Interviewer: The target is an HNH domain-containing protein from Lactobacillus.
Target sequence: MTDDKNFYSHGEWTRVKNGRINYDKKTCQVCGRKYKETNKFNVDHIIMRKLLQEDQWYDKTNLWTLCTCCNGIKQSLEHIFNDNQLQTITKSQWIKLIRNNKNYCKAKCQH
Starting nanobody, numbered sequentially along the chain: QVQLQESGGGLVQPGGSLRLSCAASGLTSSIYMVSWYRQAPGKERELVATTFSFDDITQYADSVKGRFTISRDNAKNTVSLQMNSLKPEDTAVYYCNLIAFGRSGARSYWGQGTQVTVSS

The two are predicted to dock like this:
């Protein structure tokens, strides 16, 4: 592998992602929805990857499984906070932030 | 329209205290996060203290822990920063920042800043 993005997308991350989805029992950690299909989920970095050193990218305490809807809401909210604020937001605070902004994906998350 | 106004800055001797306030107008309820930042001349703006509305959890920069306290006055819809045991290194313009809910989702608001000078 000559590029970290290629390595990340083809091997080690795919294994980590699939393992995390199974560890979370194919359940969105914000809204609690379950899906059989793994493509209904993303494995998200609680503190986003660009703010981390490479040795932190696979830290299980910073990973969680989100459905596509909740993941999209988190990504939108990450644009509002600056990097210093993003490093302070905990998993429990993200749950509350995402739930309070369900209007972006409310119909999909609650169907 | 939301406007933020900081107050309480000034000149103080080392070891002294100041209390900064941030008053929001045009804002109702639904503040998610309140932060205080400071910027010294020639330096980048740095986070000093932050609190989340949902869980009372507060975080402070290491340089101010034990000396500064962020608090809210729900009756007056204001946020304060109590600064004790002030040092010359605390000299900066202090800014309050609010992340609050709007019609189009969460929004970030900044005040214009208040000067704090710690000098003999």
The structures here are computed, and every change in binding is a model's forecast; none of it has been measured. The first variant carries S30D in CDR1 and A106G in CDR3. What happens?

Designer: The pair is predicted to boost binding, so both edits carry forward into the parent. Neither Ser30 nor Asp30 holds a lasting contact with the target, and residue 106 only grazes it before and after. The visible gains are nearby in CDR3: Ile99 reaches the target's Gln85, and Phe101 settles against Leu77 and Ile80. Glycine's flexibility may let the loop fit more closely, but the edits aren't separated.

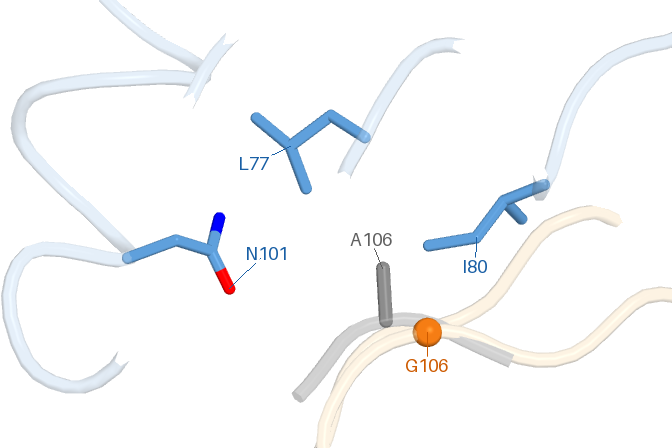
A106G near the target's Leu77, Ile80 and Asn101, with the old side chain in gray, the new one in orange and the target's residues in blue. These views use one predicted model apiece and draw its polar contacts as dashes; the text goes by what most predictions agree on, which may be fewer bonds.

Interviewer: Next come F52Y in CDR2 and F101L in CDR3. How does this variant compare with the parent?

Designer: It is predicted to diminish binding severely, and the parent stays. Phe52 lies against the target's Gln93 and Leu97, while Phe101 touches Leu77, Ile80, Phe81 and Asn101. With both changed, the model can't settle on a way for the partners to dock. Tyrosine brings a polar hydroxyl and leucine gives up an aromatic ring, either of which could hurt a greasy contact; the pair can't say which matters more.

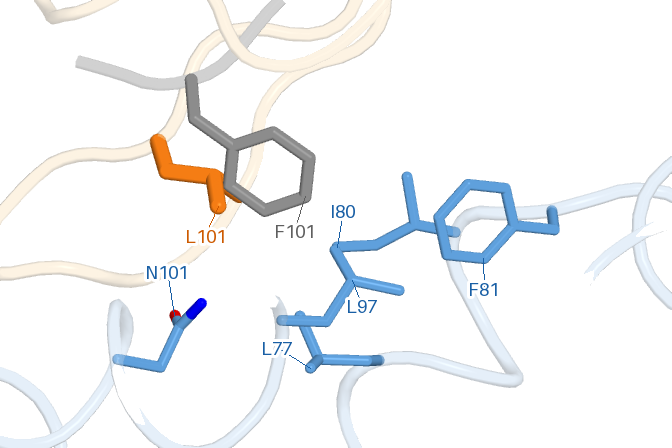
F101L beside the target's Leu77, Ile80, Phe81, Leu97 and Asn101.

Interviewer: Y32F, in CDR1, is a single edit that removes just a hydroxyl. Does the interface notice?

Designer: Yes: it is predicted to diminish binding, and the parent is kept. Oddly, Phe32 gains contacts of its own. Tyr32 touches only Leu97, whereas Phe32 also meets Phe81, Ile89 and Gln93. Its CDR2 neighbors shift, though: Thr50 leaves Thr88, and Phe52 and Phe54 both leave Leu97. Perhaps the greasier ring crowds in at their expense, but the contacts don't settle it.

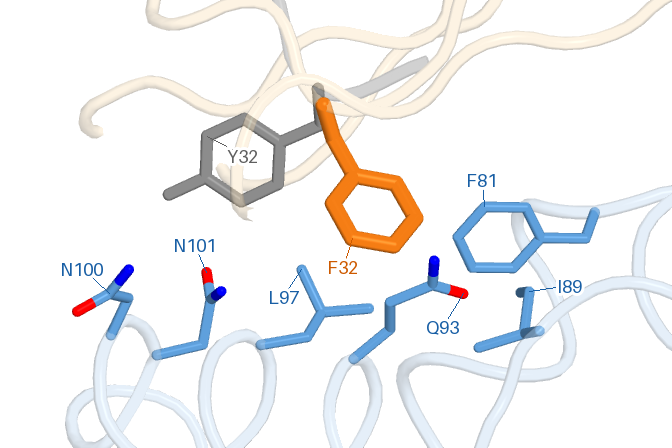
Y32F facing the target's Phe81, Ile89, Gln93, Leu97, Asn100 and Asn101.

Interviewer: Now S35T in CDR1 is paired with F52W in CDR2. What does the larger ring at 52 do?

Designer: This variant is predicted to boost binding by a wide margin, and both edits join the parent. Trp52 keeps Phe52's contacts with Gln93 and Leu97, adds Phe81 and Ile89, and hydrogen-bonds to Gln93. Thr35 hydrogen-bonds to Gln85, which Ser35 merely brushes in the parent. Tryptophan plausibly suits this spot because it is large and aromatic yet can still form a hydrogen bond. How much Thr35 adds is unknown.

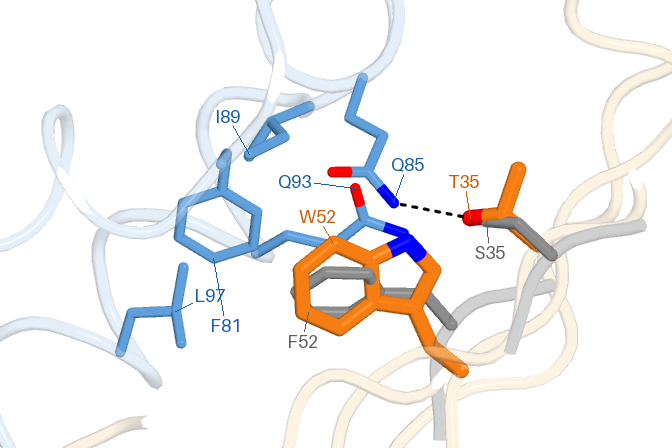
F52W and S35T with the target's Phe81, Gln85, Ile89, Gln93 and Leu97.

Interviewer: M33S in CDR1 and Q59R in CDR2 are tried together. What becomes of their contacts?

Designer: They vanish along with any dependable docked structure, and the variant is predicted to diminish binding severely. The parent remains. There, Met33 rests on Phe81 and Gln85, while Gln59 touches Thr88 and hydrogen-bonds to its backbone. Serine is too small and polar to replace methionine's greasy contact, and arginine adds bulk and charge. Either could be to blame.

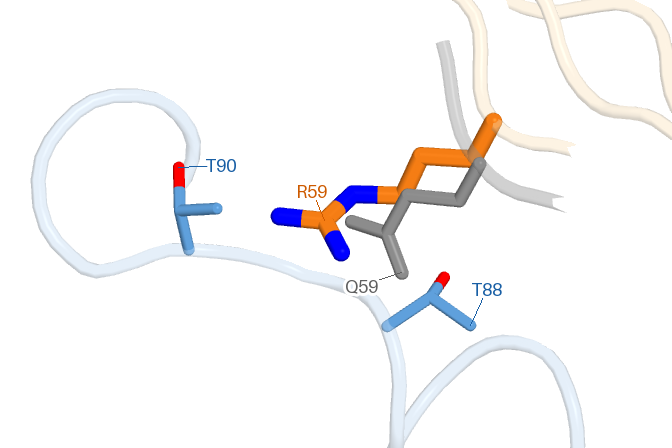
Q59R near the target's Thr88 and Thr90.

Interviewer: The next variant has I57V in CDR2 and I99P in CDR3. Are those close enough swaps?

Designer: Apparently not: together they are predicted to diminish binding severely, so the parent holds. Ile57 only skims Thr90, Ser92 and Gln93, and Val57 keeps just the brush with Gln93. Ile99 sits against Ile80 and Phe81; Pro99 retains only Phe81. Asp55 does gain a salt bridge with Lys96, but loses its hydrogen bond to Gln93. Proline's smaller, rigid side chain may fill the greasy spot poorly.

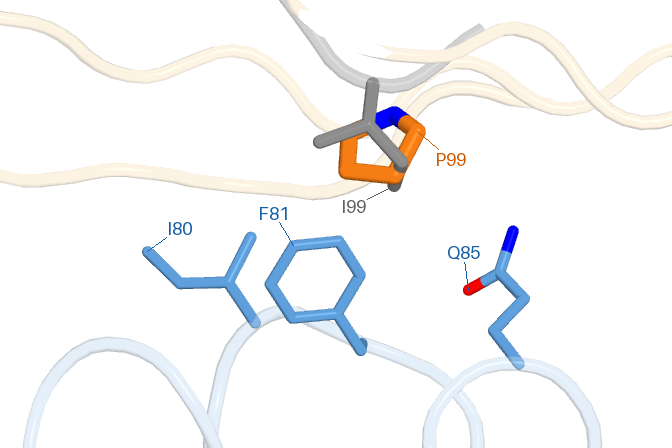
I99P beside the target's Ile80, Phe81 and Gln85.

Interviewer: W52F and G106A each restore an earlier residue, while Thr35 and Asp30 stay. Does that matter?

Designer: It does: the variant is predicted to diminish binding, and the parent keeps Trp52 and Gly106. Phe52 still meets Gln93 and Leu97 but gives up Phe81, Ile89 and the hydrogen bond to Gln93. At 106, a backbone hydrogen bond to the target's Tyr104 gives way to glancing touches on Leu77 and Ile80. Phenylalanine's smaller, wholly nonpolar ring is a likely part of the loss, though Ala106 may share it.

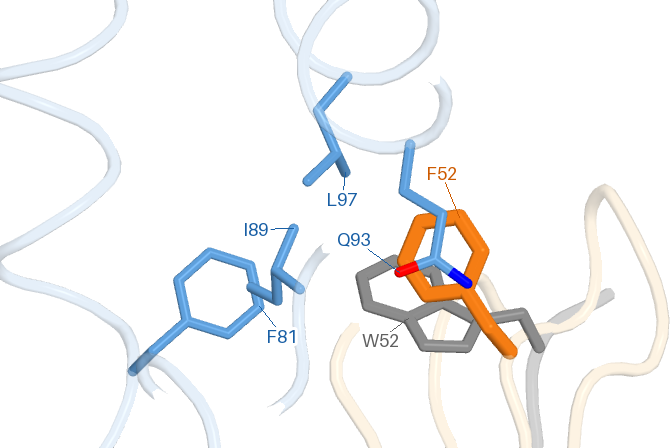
W52F with the target's Phe81, Ile89, Gln93 and Leu97.

Interviewer: I99N stands alone, in CDR3. What does a polar side chain do there?

Designer: It is predicted to diminish binding severely, and the parent stays put. Ile99 rests on Ile80 and Phe81, both greasy. With Asn99 the model finds no docking arrangement it trusts. Asparagine is polar and offers those two neighbors little, which probably explains the drop, and here no second edit clouds the picture.

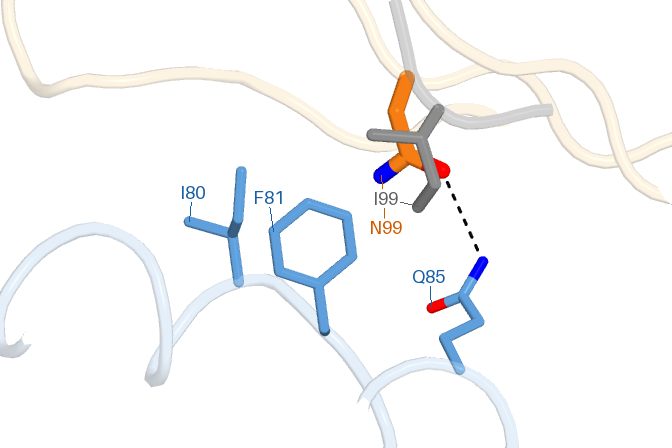
I99N facing the target's Ile80, Phe81 and Gln85.

Interviewer: Two CDR2 neighbors change next, F54M and D55S. Which contacts survive?

Designer: Most of those at 54 do, yet the variant is predicted to diminish binding severely, leaving the parent unchanged. Met54 keeps Phe54's contacts with Gln93, Lys96 and Leu97, and its backbone hydrogen bond to Lys96. Asp55 hydrogen-bonds to Gln93, while Ser55 only grazes it. Thr35 also loses its hydrogen bond to Gln85. The shorter, uncharged serine looks the likelier problem, but the edits are not isolated.

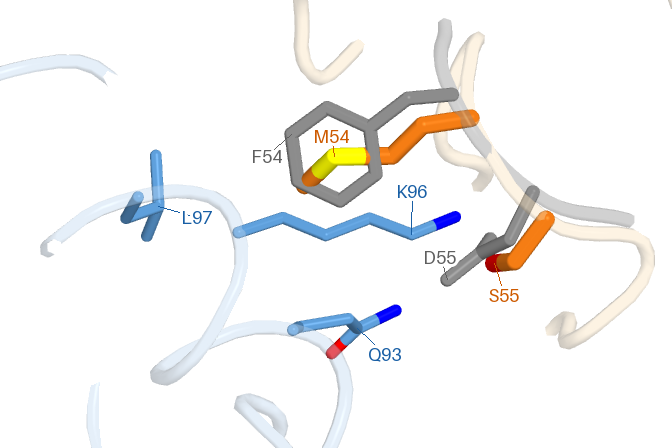
F54M and D55S near the target's Gln93, Lys96 and Leu97.

Interviewer: W52H comes with N97Q, in CDR3. Can histidine stand in for tryptophan?

Designer: Not in this pairing, which is predicted to diminish binding severely; the parent is retained. His52 touches Thr88 and Gln93 and hydrogen-bonds to Thr88, but misses Phe81, Ile89 and Leu97. Gln97 keeps Asn97's hydrogen bond to Gln85. Histidine is smaller and more polar than tryptophan, so lost greasy contact is a reasonable suspect, although the longer Gln97 may also do harm.

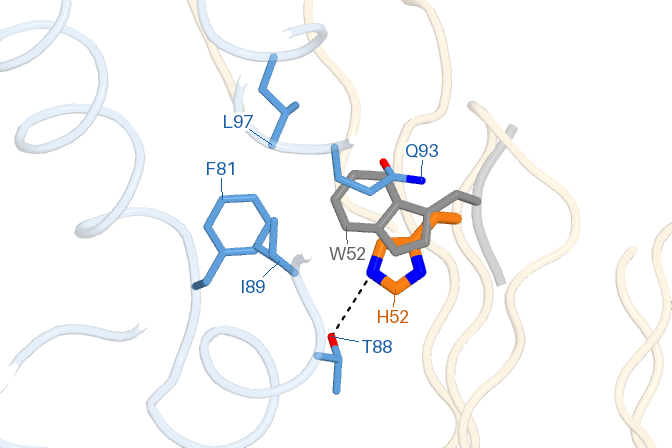
W52H with the target's Phe81, Thr88, Ile89, Gln93 and Leu97.

Interviewer: D55R reverses the charge at a single CDR2 position. What follows?

Designer: It is predicted to diminish binding severely, so Asp55 stays in the parent. Asp55 hydrogen-bonds to Gln93, with the positively charged Lys96 close by. Once arginine replaces it, the model has no convincing docked structure. Putting a second positive charge near Lys96 probably creates repulsion.

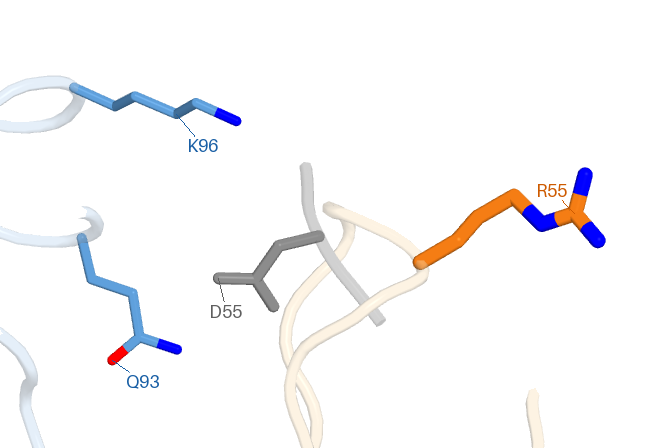
D55R, laid onto the earlier design's pose, near the target's Gln93 and Lys96.

Interviewer: W52E is combined with G105W, so a tryptophan leaves CDR2 and another appears in CDR3. Is it a fair trade?

Designer: No, the variant is predicted to diminish binding, and the parent survives. Trp105 gains plenty: Ser76, Leu77, Ile80, Asn101 and Tyr104, where Gly105 only skims Tyr104. Glu52 keeps the hydrogen bond to Gln93 but abandons Phe81, Ile89 and Leu97. A charged side chain suits that greasy group badly, and the new contacts seemingly don't compensate.

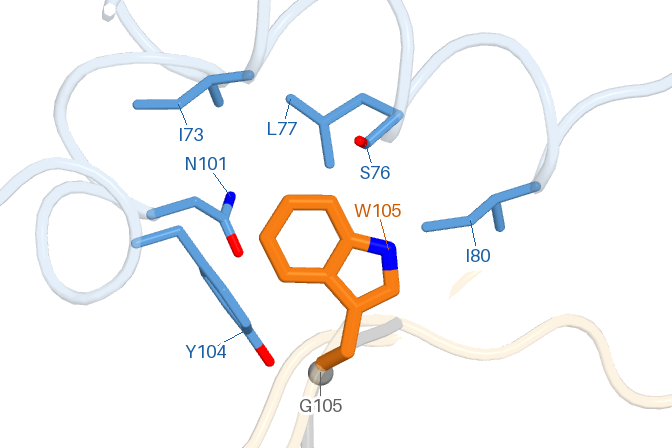
G105W among the target's Ile73, Ser76, Leu77, Ile80, Asn101 and Tyr104.

Interviewer: S53G in CDR2 and G106P in CDR3 come next. What does proline do at 106?

Designer: It picks up Leu77, Ile80 and Asn101, yet the variant is predicted to diminish binding, and the parent stands. Gly106 gives up its backbone hydrogen bond to Tyr104. Elsewhere, Trp52 leaves Phe81 and Phe101 leaves Leu77. Residue 53 has no lasting target contact either way. Proline's rigidity may disturb the loop, but S53G can't be excluded.

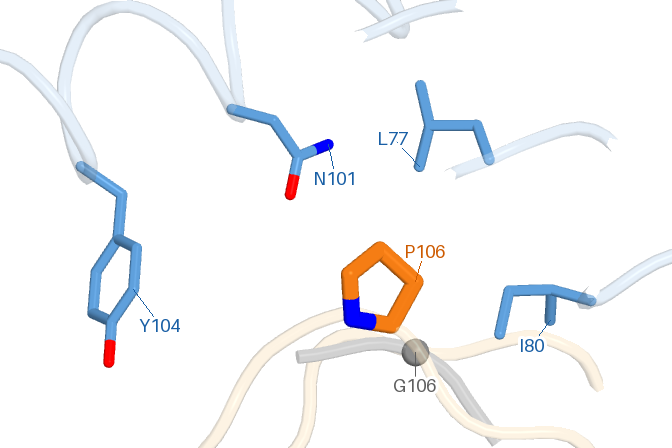
G106P beside the target's Leu77, Ile80, Asn101 and Tyr104.

Interviewer: Q59R returns, now with I99L. Leucine is about as greasy as isoleucine, so does this pair fare differently?

Designer: It too is predicted to diminish binding severely, and the parent is unchanged. Leu99 still meets Ile80 and Phe81. Arg59 still touches Thr88 but loses Gln59's hydrogen bond to that residue's backbone, and Tyr37 drops one to Asn84. Arginine's bulk and charge may be unwelcome at 59, but the listed contacts hardly account for so large a fall.

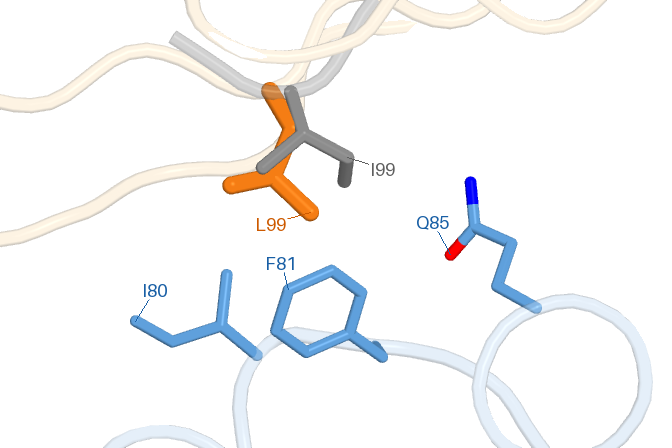
I99L with the target's Ile80, Phe81 and Gln85.

Interviewer: G102S, in CDR3, is made alone. Gly102 has no lasting target contact, so what can serine change?

Designer: It is predicted to boost binding, and it enters the parent. Residue 102 now forms a hydrogen bond to Asn100 through its backbone, not its new side chain. Ile31 gains Lys96 and Asn100, and Ile57 gains Thr90, while Tyr32 loses Leu97 and its hydrogen bond to Asn100. Serine is less flexible than glycine, which may steady the loop in a useful shape.

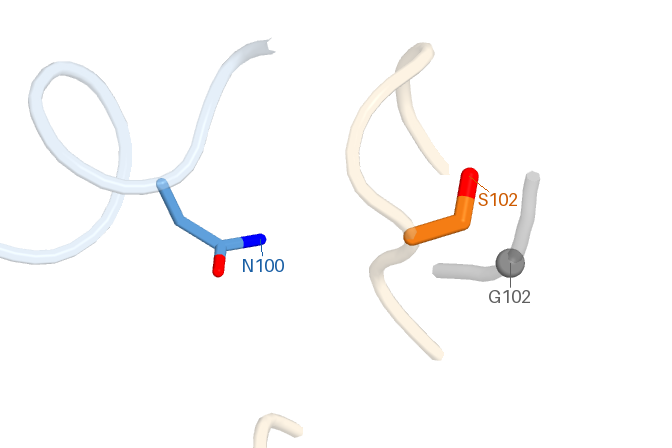
G102S near the target's Asn100.

Interviewer: Then F54I in CDR2 and S104N in CDR3. Does 54 need its aromatic ring?

Designer: Perhaps not: the variant is predicted to leave binding about the same, so the parent is kept. Ile54 holds Phe54's contacts with Gln93 and Lys96 and adds a backbone hydrogen bond to Lys96. Asn104 still touches Lys102 and now hydrogen-bonds to it, while Ile31 loses Lys96. The gains and losses may simply cancel.

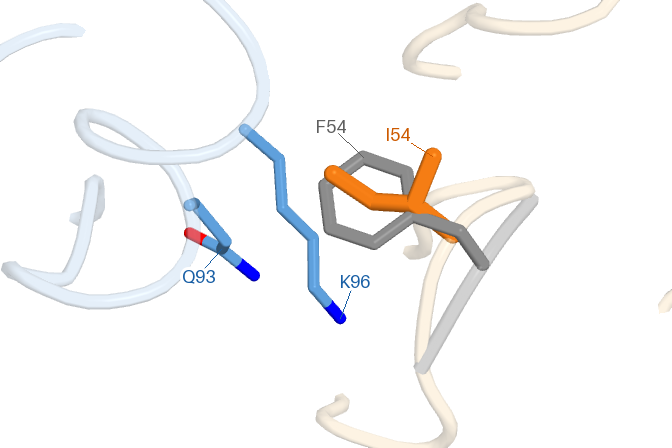
F54I facing the target's Gln93 and Lys96.

Interviewer: Which design finishes best, and what does this target want from a binder?

Designer: The best is the parent carrying S30D, A106G, S35T, F52W and G102S, predicted to bind far more strongly than the start.
Final sequence: QVQLQESGGGLVQPGGSLRLSCAASGLTSDIYMVTWYRQAPGKERELVATTWSFDDITQYADSVKGRFTISRDNAKNTVSLQMNSLKPEDTAVYYCNLIAFSRSGGRSYWGQGTQVTVSS

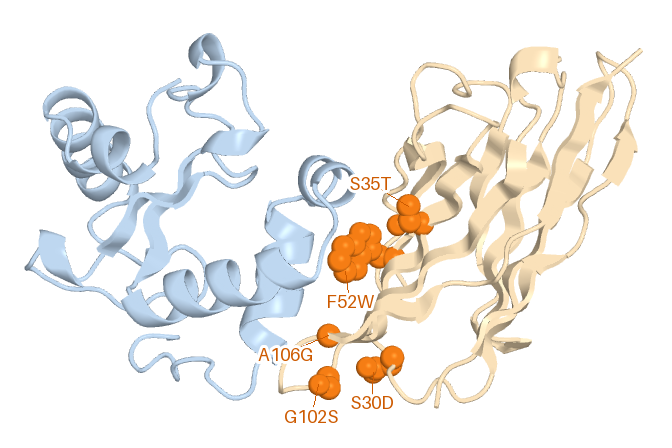
The whole final complex, with the target in pale blue, the binder in pale orange and the side chains that differ from the start as orange spheres.

Designer: The predictions favor a large aromatic at 52, ideally tryptophan, to cover Phe81, Ile89 and Leu97 while hydrogen-bonding to Gln93. Phenylalanine, histidine and glutamate all do worse there, though always alongside another edit. Position 99 wants a greasy side chain against Ile80 and Phe81: asparagine alone fails, and isoleucine is the safest choice, since proline and leucine fall short in pairs. Position 55 wants aspartate near Gln93 and Lys96; arginine alone is heavily penalized. Tyr32 is better kept than trimmed to phenylalanine.

Other lessons are more tentative. Met33 and Gln59 look worth keeping, Thr35 appears helpful beside Gln85, and glycine at 106 accompanies better results than alanine or proline. Position 54 seems to tolerate isoleucine. Serine at 102 helps by itself, apparently through the loop more than through its side chain. Above all, avoid polar or charged groups against the greasy patch, added positive charge near Lys96, and the assumption that more contacts mean stronger predicted binding.